# Fitting a nanobody to a strand of a CheW-like domain

This site on a CheW-like domain-containing protein from Campylobacterales posed a problem of mixed chemistry. Its strands set hydrophobic side chains among acidic and basic ones, so a binder had to cover nonpolar surface while leaving nearby polar groups with water or a partner.

Target sequence: MSEYFIFKLMDENYAIELAHVKEILVHSQVIITPLFTEPKWVEGVLNLRGEVIPVVDLRVRFGATKPLFDEETVIIVIRTEEQKLIGIIVDKIELIHEITGELLTQTDEMGIGIDPHYIKGLAKISSSQMSVVLDIDTVLNIEELTTI

Starting nanobody: QVQLQESGGGLVMTGGSLRLSCAVSGRTFDIASSAWFRQAPGKEREFVSGMRLDDGSTYSADSVKDRFTISRDKTKNTVYLQMNSLKPEDTAVYYCAAARAGVSSSSALWKAYGYWGQGTQVTVSS

A model of the two together, with the target as the first chain:
């Protein structure tokens, strides 16, 4: 059984394994230095206690053009399989949830609006709510980011 | 599973001091942050003081940073909040919280803490 960090992107619930999450920051309390590079979902870099890490906007990665920033906007700092740190901007935190069963893996039949290659499965949060569990390394194309 | 148990609350006069304790038990090896929050009747839960457990660095809300000190006894798995120079506006239920991720100081990030105690009442009278 694994714990998941659940967050909102454009009014939908998404999740990543809590084991990947190193730190959570309030977007309004940090300074992101823009890079003005491609792809457009790469927002820039931030300095986390002396370490410069890339920051991506997951909302833009999923097709938002000019997502809003407010007091609920957070940066989730994750550690990749290669032990690198990346910050991801999301709309807000929802909760931390332990998933006790297997994830639902037949996701393409459920009309989910993102590329199925980005999805590890679906997790049931409640009797009426599901969350899309992301393969964050695939979503971010980690090899491409680490060459910047 | 992580369980948190607060103690040390009570009634105290303005200018007095209290020390709150939070005993942490269960699967504790990967707890990365501990914090104290408080909630007065009819108000939002607010951040008081927090600590990163990897390096021991601490941070506190501006309203309390010169009066309250968070600390930890690693051998007892206990987190403390020393509250000095107490004021009537400090009256609240105080909650201990823990997270498996580092969390920056903000009342808005209370949802990032996955584990909470039941709370202990602190009442500051004049």
């Amino acid at each position: 059984m694994s714990e998941y960090f659940i967050f909102k992107l454009m009014d939908e619930n998404y999740a990543i394994e809590l084991a990947h999450v190193k730190e959570i920051l309030v977007h309004s309390q940090v300074i992101i230095t823009p890079l003005f590079t491609e792809p457009k979902w790469v927002e820039g870099v931030l300095n986390l206690r002396g370490e410069v890490i890339p920051v991506v906007d997951l909302r833009v990665r999923f097709g938002a053009t000019k997502p809003l920033f407010d007091e609920e906007t957070v940066i989730i700092v994750i550690r990749t399989e290669e032990q690198k740190l990346i910050g991801i901007i999301v709309d807000k935190i929802e909760l931390i949830h332990e998933i006790t069963g297997e994830l639902l893996t037949q996701t393409d039949e459920m009309g989910i609006g993102i590329d199925p290659h980005y999805i590890k499965g679906l997790a049931k949060i409640s009797s009426s709510q599901m969350s899309v569990v992301l393969d964050i390394d695939t979503v971010l194309n980690i090899e491409e980011l680490t060459t910047i | 599973q992580v369980q948190l148990q607060e103690s040390g609350g009570g009634l105290v006069m303005t200018g007095g001091s209290l020390r709150l304790s939070c005993a942490v038990s269960g699967r504790t090896f990967d707890i990365a942050s501990s914090a104290w929050f408080r909630q007065a009747p009819g108000k939002e839960r607010e951040f008081v003081s927090g600590m990163r457990l990897d390096d021991g660095s601490t941070y506190s809300a501006d309203s309390v940073k010169d009066r309250f000190t968070i600390s930890r006894d690693k051998t007892k798995n206990t987190v403390y909040l020393q509250m000095n120079s107490l004021k009537p506006e400090d009256t609240a239920v105080y909650y201990c919280a823990a997270a498996r991720a580092g969390v920056s100081s903000s009342s808005a990030l209370w949802k990032a803490y996955g584990y909470w105690g039941q709370g202990t009442q602190v009442t500051v009278s004049s």

All structures were modelled, and all outcomes were predicted from them rather than measured. Numbering is sequential along each chain and follows no antibody scheme. Target residues are labelled as such; all others are the binder's.

Most starting contacts came from the CDR3 loop, where Gly102 and Ser104 hydrogen-bonded to the target's backbone. Each design was built on and compared with the incumbent, the best design so far.

## Design 1: Positions 52 and 104

Asparagine in place of Arg52 was paired with threonine in place of Ser104. Arg52, in CDR2, had formed a salt bridge with target Glu23 near target Arg49, while Ser104 had bonded to the backbone of target Ile24. The design was inferior by the score. Both interactions disappeared; threonine's branching may have hindered backbone pairing.

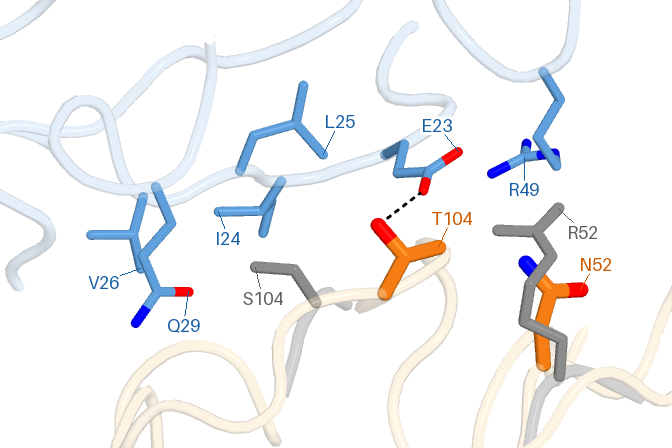
Threonine in place of Ser104 and asparagine in place of Arg52 near target Glu23, Ile24 and Arg49, with old side chains gray, new ones orange and target residues blue. In every panel, a dashed line is a polar contact in that particular model; the text goes by what most predictions agree on, which may be fewer bonds.

## Design 2: Positions 100 and 108

This design had glutamine in place of Arg100 and lysine in place of Ala108. Arg100 had salt-bridged to target Glu3 and rested on target Leu18; Ala108 had grazed target Glu71. The pair was predicted to boost binding and was carried forward. Gln100 kept only the leucine contact, while Lys108 lay against target Glu71, where its positive charge plausibly suited the acid.

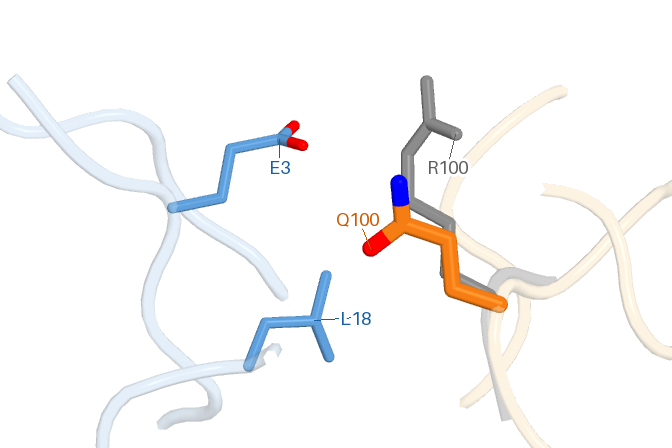
Glutamine in place of Arg100, beside target Glu3 and Leu18.

## Design 3: Positions 101 and 102

The changes were glycine in place of Ala101, which had touched target Val21 and Lys22, and serine in place of Gly102, backbone partner of target Lys22 and Ile24. They were predicted to weaken binding. Ser102 preserved the backbone bonds and reached target Glu23, but Gly101 made little contact, suggesting that alanine's methyl group had been useful.

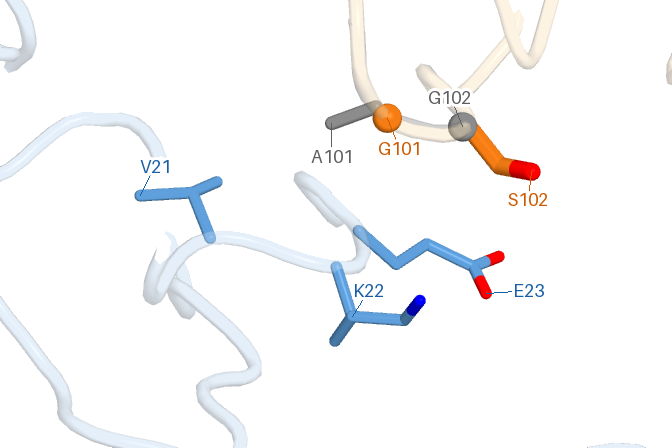
Glycine in place of Ala101 and serine in place of Gly102, with target Val21, Lys22 and Glu23.

## Design 4: Positions 102 and 113

Arginine in place of the backbone-paired Gly102 came with glycine in place of Tyr113, which had brushed target Ile96. The result was far inferior by the score. No reliable binding arrangement emerged, so contacts could not explain the loss.

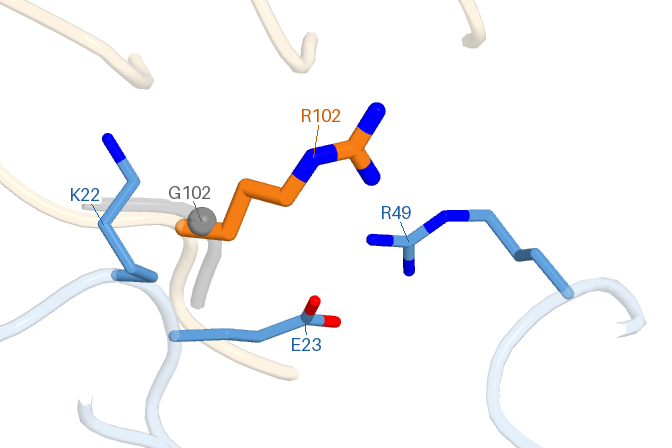
Arginine in place of Gly102, near target Lys22, Glu23 and Arg49.

## Design 5: Positions 52 and 111

Glutamate went in place of Arg52, the partner of target Glu23, and isoleucine in place of Lys111, which had lain against target Ile93 and Glu94. This was predicted to be severely damaging. The complex could not be modelled with confidence, leaving repulsion between Glu52 and target Glu23 only a conjecture.

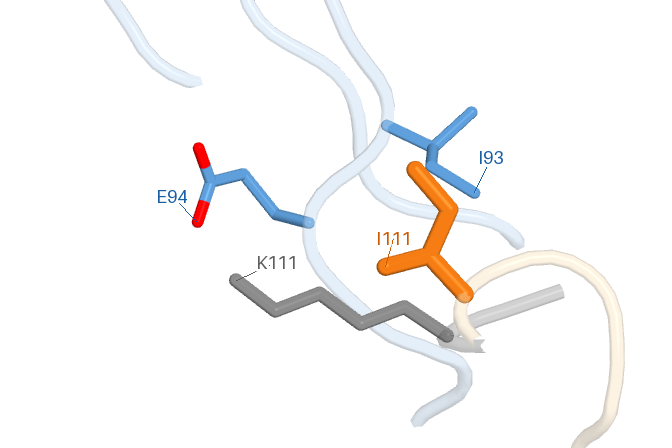
Isoleucine in place of Lys111 near target Ile93 and Glu94, with the variant laid onto the earlier design's pose.

## Design 6: Positions 102 and 109

Tyrosine in place of the backbone-paired Gly102 accompanied alanine in place of Leu109, which had covered target Ile24, Val26 and Ile93. The combination was predicted to diminish binding. Tyr102 kept the backbone bonds and leaned on target Lys22 and Glu23, but Ala109 scarcely reached target Val26. Lost hydrophobic burial was a likely cost.

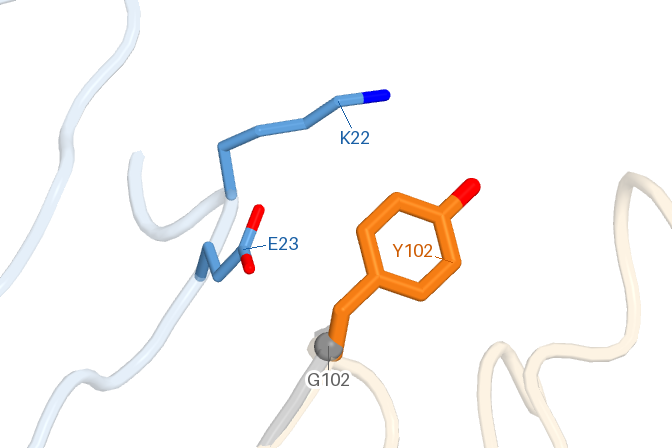
Tyrosine in place of Gly102, beside target Lys22 and Glu23.

## Design 7: Positions 104 and 113

Leucine went in place of both Ser104 and Tyr113. The serine had bonded to target Ile24 and touched target Leu25; the tyrosine had skimmed target Ile96. By the score, this design was far inferior. Leu113 settled against target Phe5, Ile24, Ile93 and Ile96, but Leu104 held no lasting contact and Ala101 lost its packing. The added burial apparently could not offset a loosened hold on the strand.

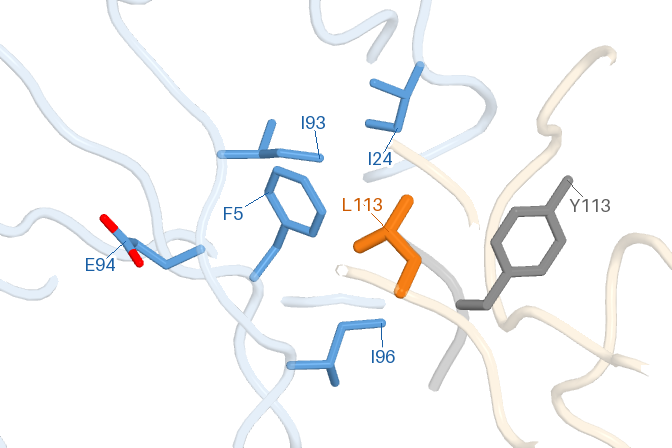
Leucine in place of Tyr113, among target Phe5, Ile24, Ile93 and Ile96.

## Design 8: Positions 104 and 114

Phenylalanine in place of Ser104, the partner of target Ile24, was combined with valine in place of Gly114, which had lightly touched target Ile96. Binding was predicted to weaken greatly. The binder's placement was too uncertain to show why, though either bulkier residue might have distorted the loop.

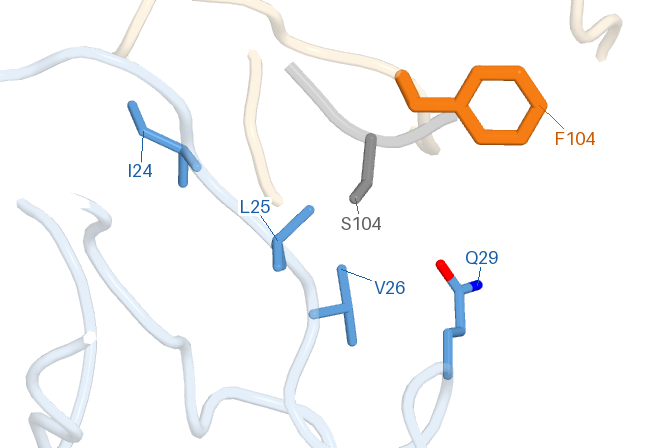
Phenylalanine in place of Ser104, near target Ile24, Leu25, Val26 and Gln29.

## Design 9: Positions 52 and 102

Here tyrosine stood in place of Arg52, which had contacted target Glu23 and Arg49, and lysine in place of the backbone-paired Gly102. The design was superior by the score and became the incumbent. Tyr52 only grazed those target residues. Lys102 retained the backbone bonds and lay against target Glu23, though close to the like charge of target Arg49. It may have taken over as the positive neighbour of that acid.

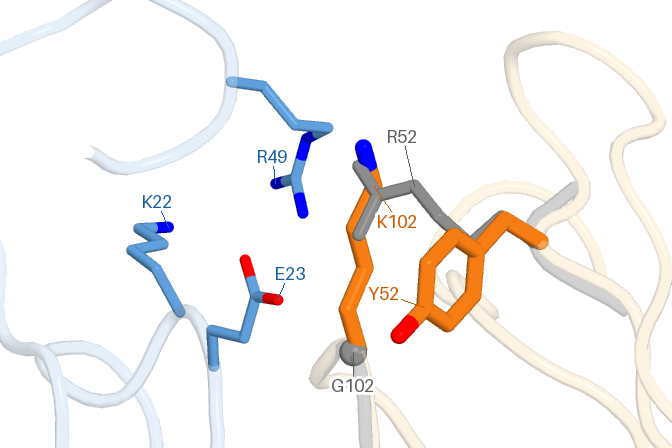
Lysine in place of Gly102 and tyrosine in place of Arg52, with target Lys22, Glu23 and Arg49.

## Design 10: Positions 102 and 108

Glycine in place of Lys102 and alanine in place of Lys108 restored starting residues where the lysines had met target Glu23 and Glu71, respectively. This was predicted to diminish binding sharply. Gly102 still paired with the target backbone, but both contacts with the acids vanished, suggesting that one or both lysines mattered.

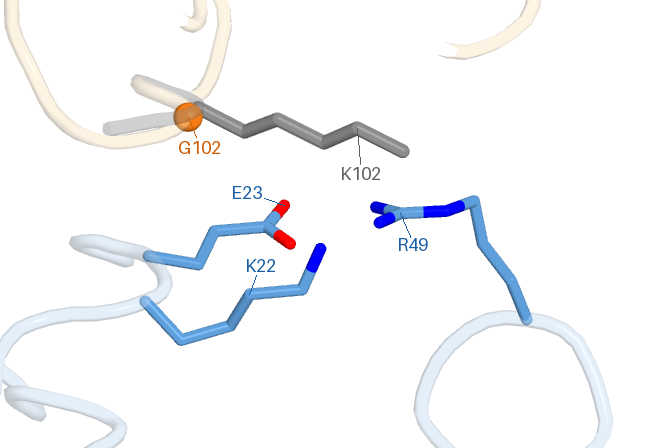
Glycine in place of Lys102, near target Lys22, Glu23 and Arg49.

## Design 11: Positions 100 and 112

Alanine in place of Gln100 was joined by lysine in place of Ala112. Gln100 had hydrogen-bonded to target Glu3 and touched target Leu18; Ala112 had sat on target Phe5 and Ile24. The design was far inferior by the score. The binder shifted, with both new residues bonding to the backbone of target Ile96 and Lys112 salt-bridging to target Glu72. The original nonpolar spot probably could not house a long, charged side chain.

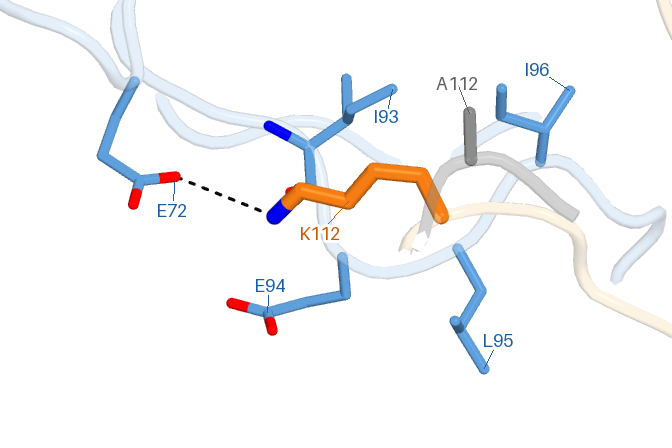
Lysine in place of Ala112 near target Glu72, Ile93 and Ile96, with the old binder laid onto the new pose.

## Design 12: Positions 109 and 112

Methionine went in place of both Leu109, which had covered target Ile24 and Val26, and Ala112, on target Phe5 and Ile24. The changes were predicted to be highly damaging. Both methionines kept those contacts, with Met109 adding target Val74 and Met112 adding target Ile93 and Leu95, while Lys111 lost target Ile93. The contacts did not explain so large a loss; crowding was one possibility.

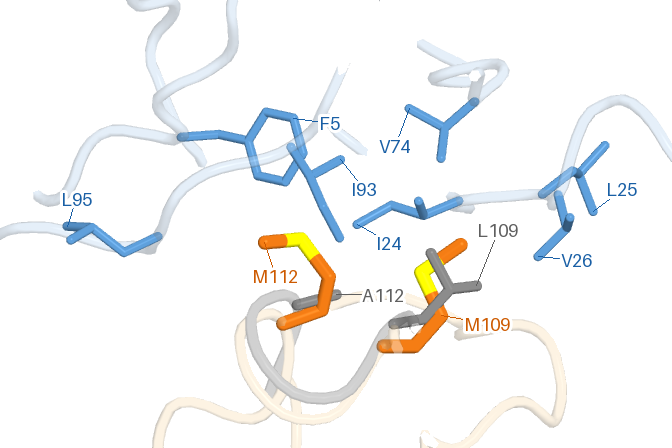
Methionine in place of Leu109 and Ala112, among target Phe5, Ile24, Val26, Val74, Ile93 and Leu95.

## Design 13: Positions 100 and 101

This design put arginine in place of both Gln100, the partner of target Glu3 and Leu18, and Ala101, which had touched target Val21 and Lys22. It was predicted to weaken binding markedly. Arg101 bonded to the backbone of target Leu18 and Val21, but Arg100 found no stable partner. Clustering positive charge near target Lys22 may also have been costly.

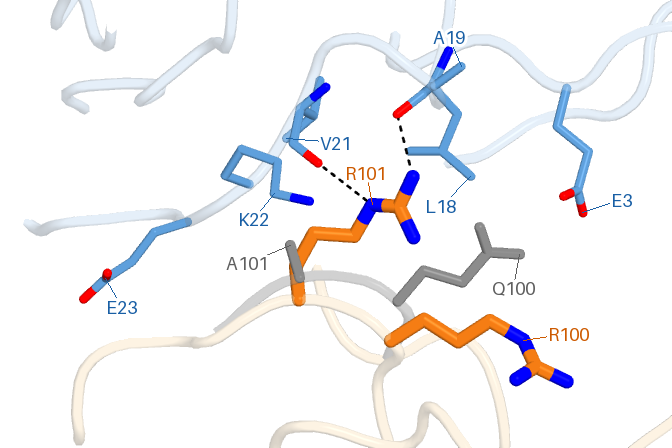
Arginine in place of Gln100 and Ala101, with target Glu3, Leu18, Val21 and Lys22.

## Design 14: Positions 101 and 104

Tyrosine in place of Ala101 came with glutamine in place of Ser104. The alanine had touched target Val21 and Lys22, and the serine had bonded to target Ile24. Predicted to be advantageous, both changes entered the incumbent. Tyr101 spread across target Phe5, Leu18, Val21, Lys22 and Ile24. Gln104 kept the backbone pairing, lay against target Leu25 and bonded to the backbone of target Val26. The pair seemingly added burial without disturbing the strand.

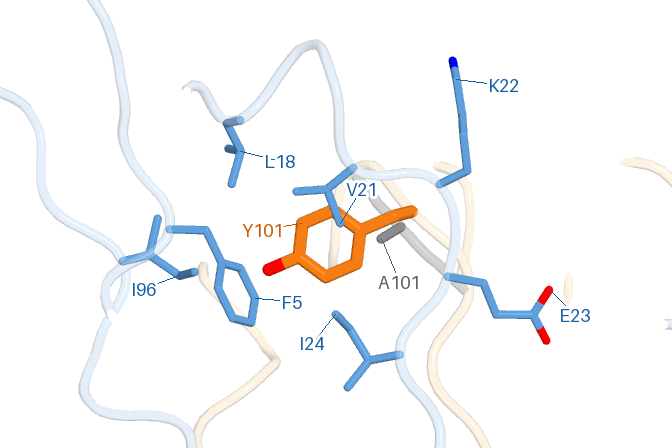
Tyrosine in place of Ala101, among target Phe5, Leu18, Val21, Lys22 and Ile24.

## Design 15: Positions 111 and 115

Arginine went in place of Lys111, by then only brushing target Ile93, Glu94 and Ile96, and phenylalanine in place of Tyr115, which had grazed target Glu3. The pair was predicted to be tolerated, with essentially no difference, and the incumbent stayed. Arg111 remained marginal, Phe115 had no steady contact, and Gln100 lost its bond to target Glu3. Both changed positions appeared peripheral.

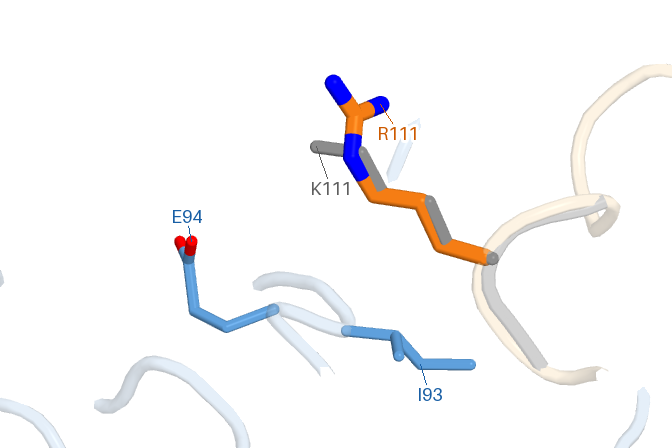
Arginine in place of Lys111, beside target Ile93 and Glu94.

## Design 16: Positions 100 and 104

Proline in place of Gln100, which had bonded to target Glu3, accompanied glutamate in place of Gln104, which had engaged target Ile24, Leu25 and Val26. The design was inferior by the score. Glu104 kept those contacts and added a hydrogen bond to target Gln29, while Pro100 traded the bond to target Glu3 for contact with target Leu18. Proline's rigidity or the cost of partly burying a charge could have been responsible.

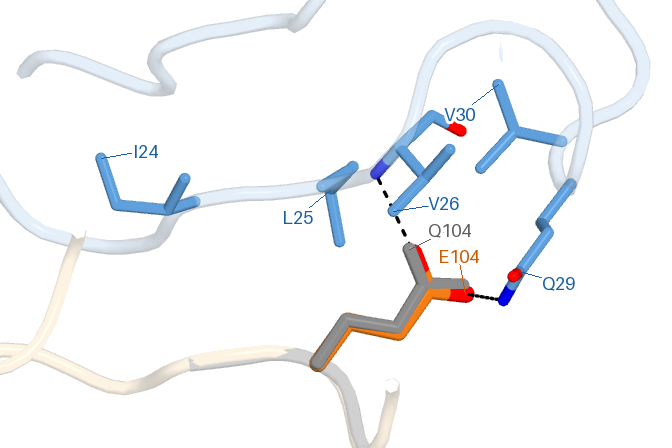
Glutamate in place of Gln104, with target Ile24, Leu25, Val26 and Gln29.

## The best design and what the target asked for

Design 14 was the best overall, far superior to the start by the score and with a confidently predicted interface. It carried Tyr52, Gln100, Tyr101, Lys102, Gln104 and Lys108.

Final sequence: QVQLQESGGGLVMTGGSLRLSCAVSGRTFDIASSAWFRQAPGKEREFVSGMYLDDGSTYSADSVKDRFTISRDKTKNTVYLQMNSLKPEDTAVYYCAAAQYKVQSSSKLWKAYGYWGQGTQVTVSS

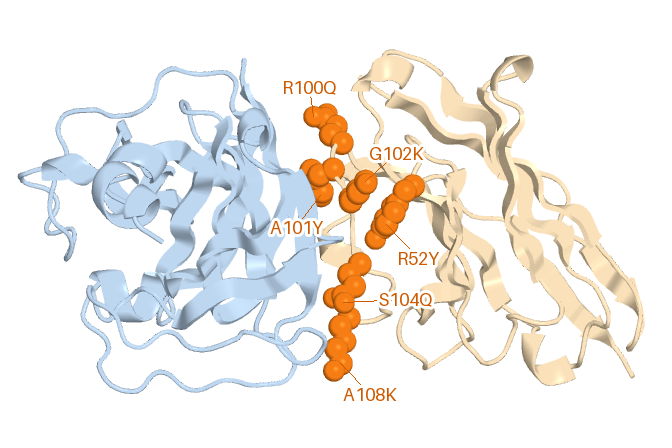
The whole final complex, with the target pale blue, the binder pale orange and side chains that differ from the start as orange spheres.

The predictions favored a CDR3 whose backbone at positions 102 and 104 paired with target Lys22 and Ile24. Around that pairing, they favored an aromatic ring at 101 over the patch containing target Phe5, Leu18 and Val21, leucine at 109 on target Ile24 through Val26, and a small alanine at 112. The preferred polar residues were neutral glutamines at 100 and 104, bonding to target Glu3 and the backbone of target Val26, and lysines at 102 and 108 beside target Glu23 and Glu71.

The predictions disfavored designs with branched or bulky nonpolar residues at 104, long side chains at 112, a shortened side chain at 109, adjacent arginines at 100 and 101, or a replacement for Tyr113. Extra contacts alone were a poor guide. Because every change came with another, these preferences remained inferences from pairs.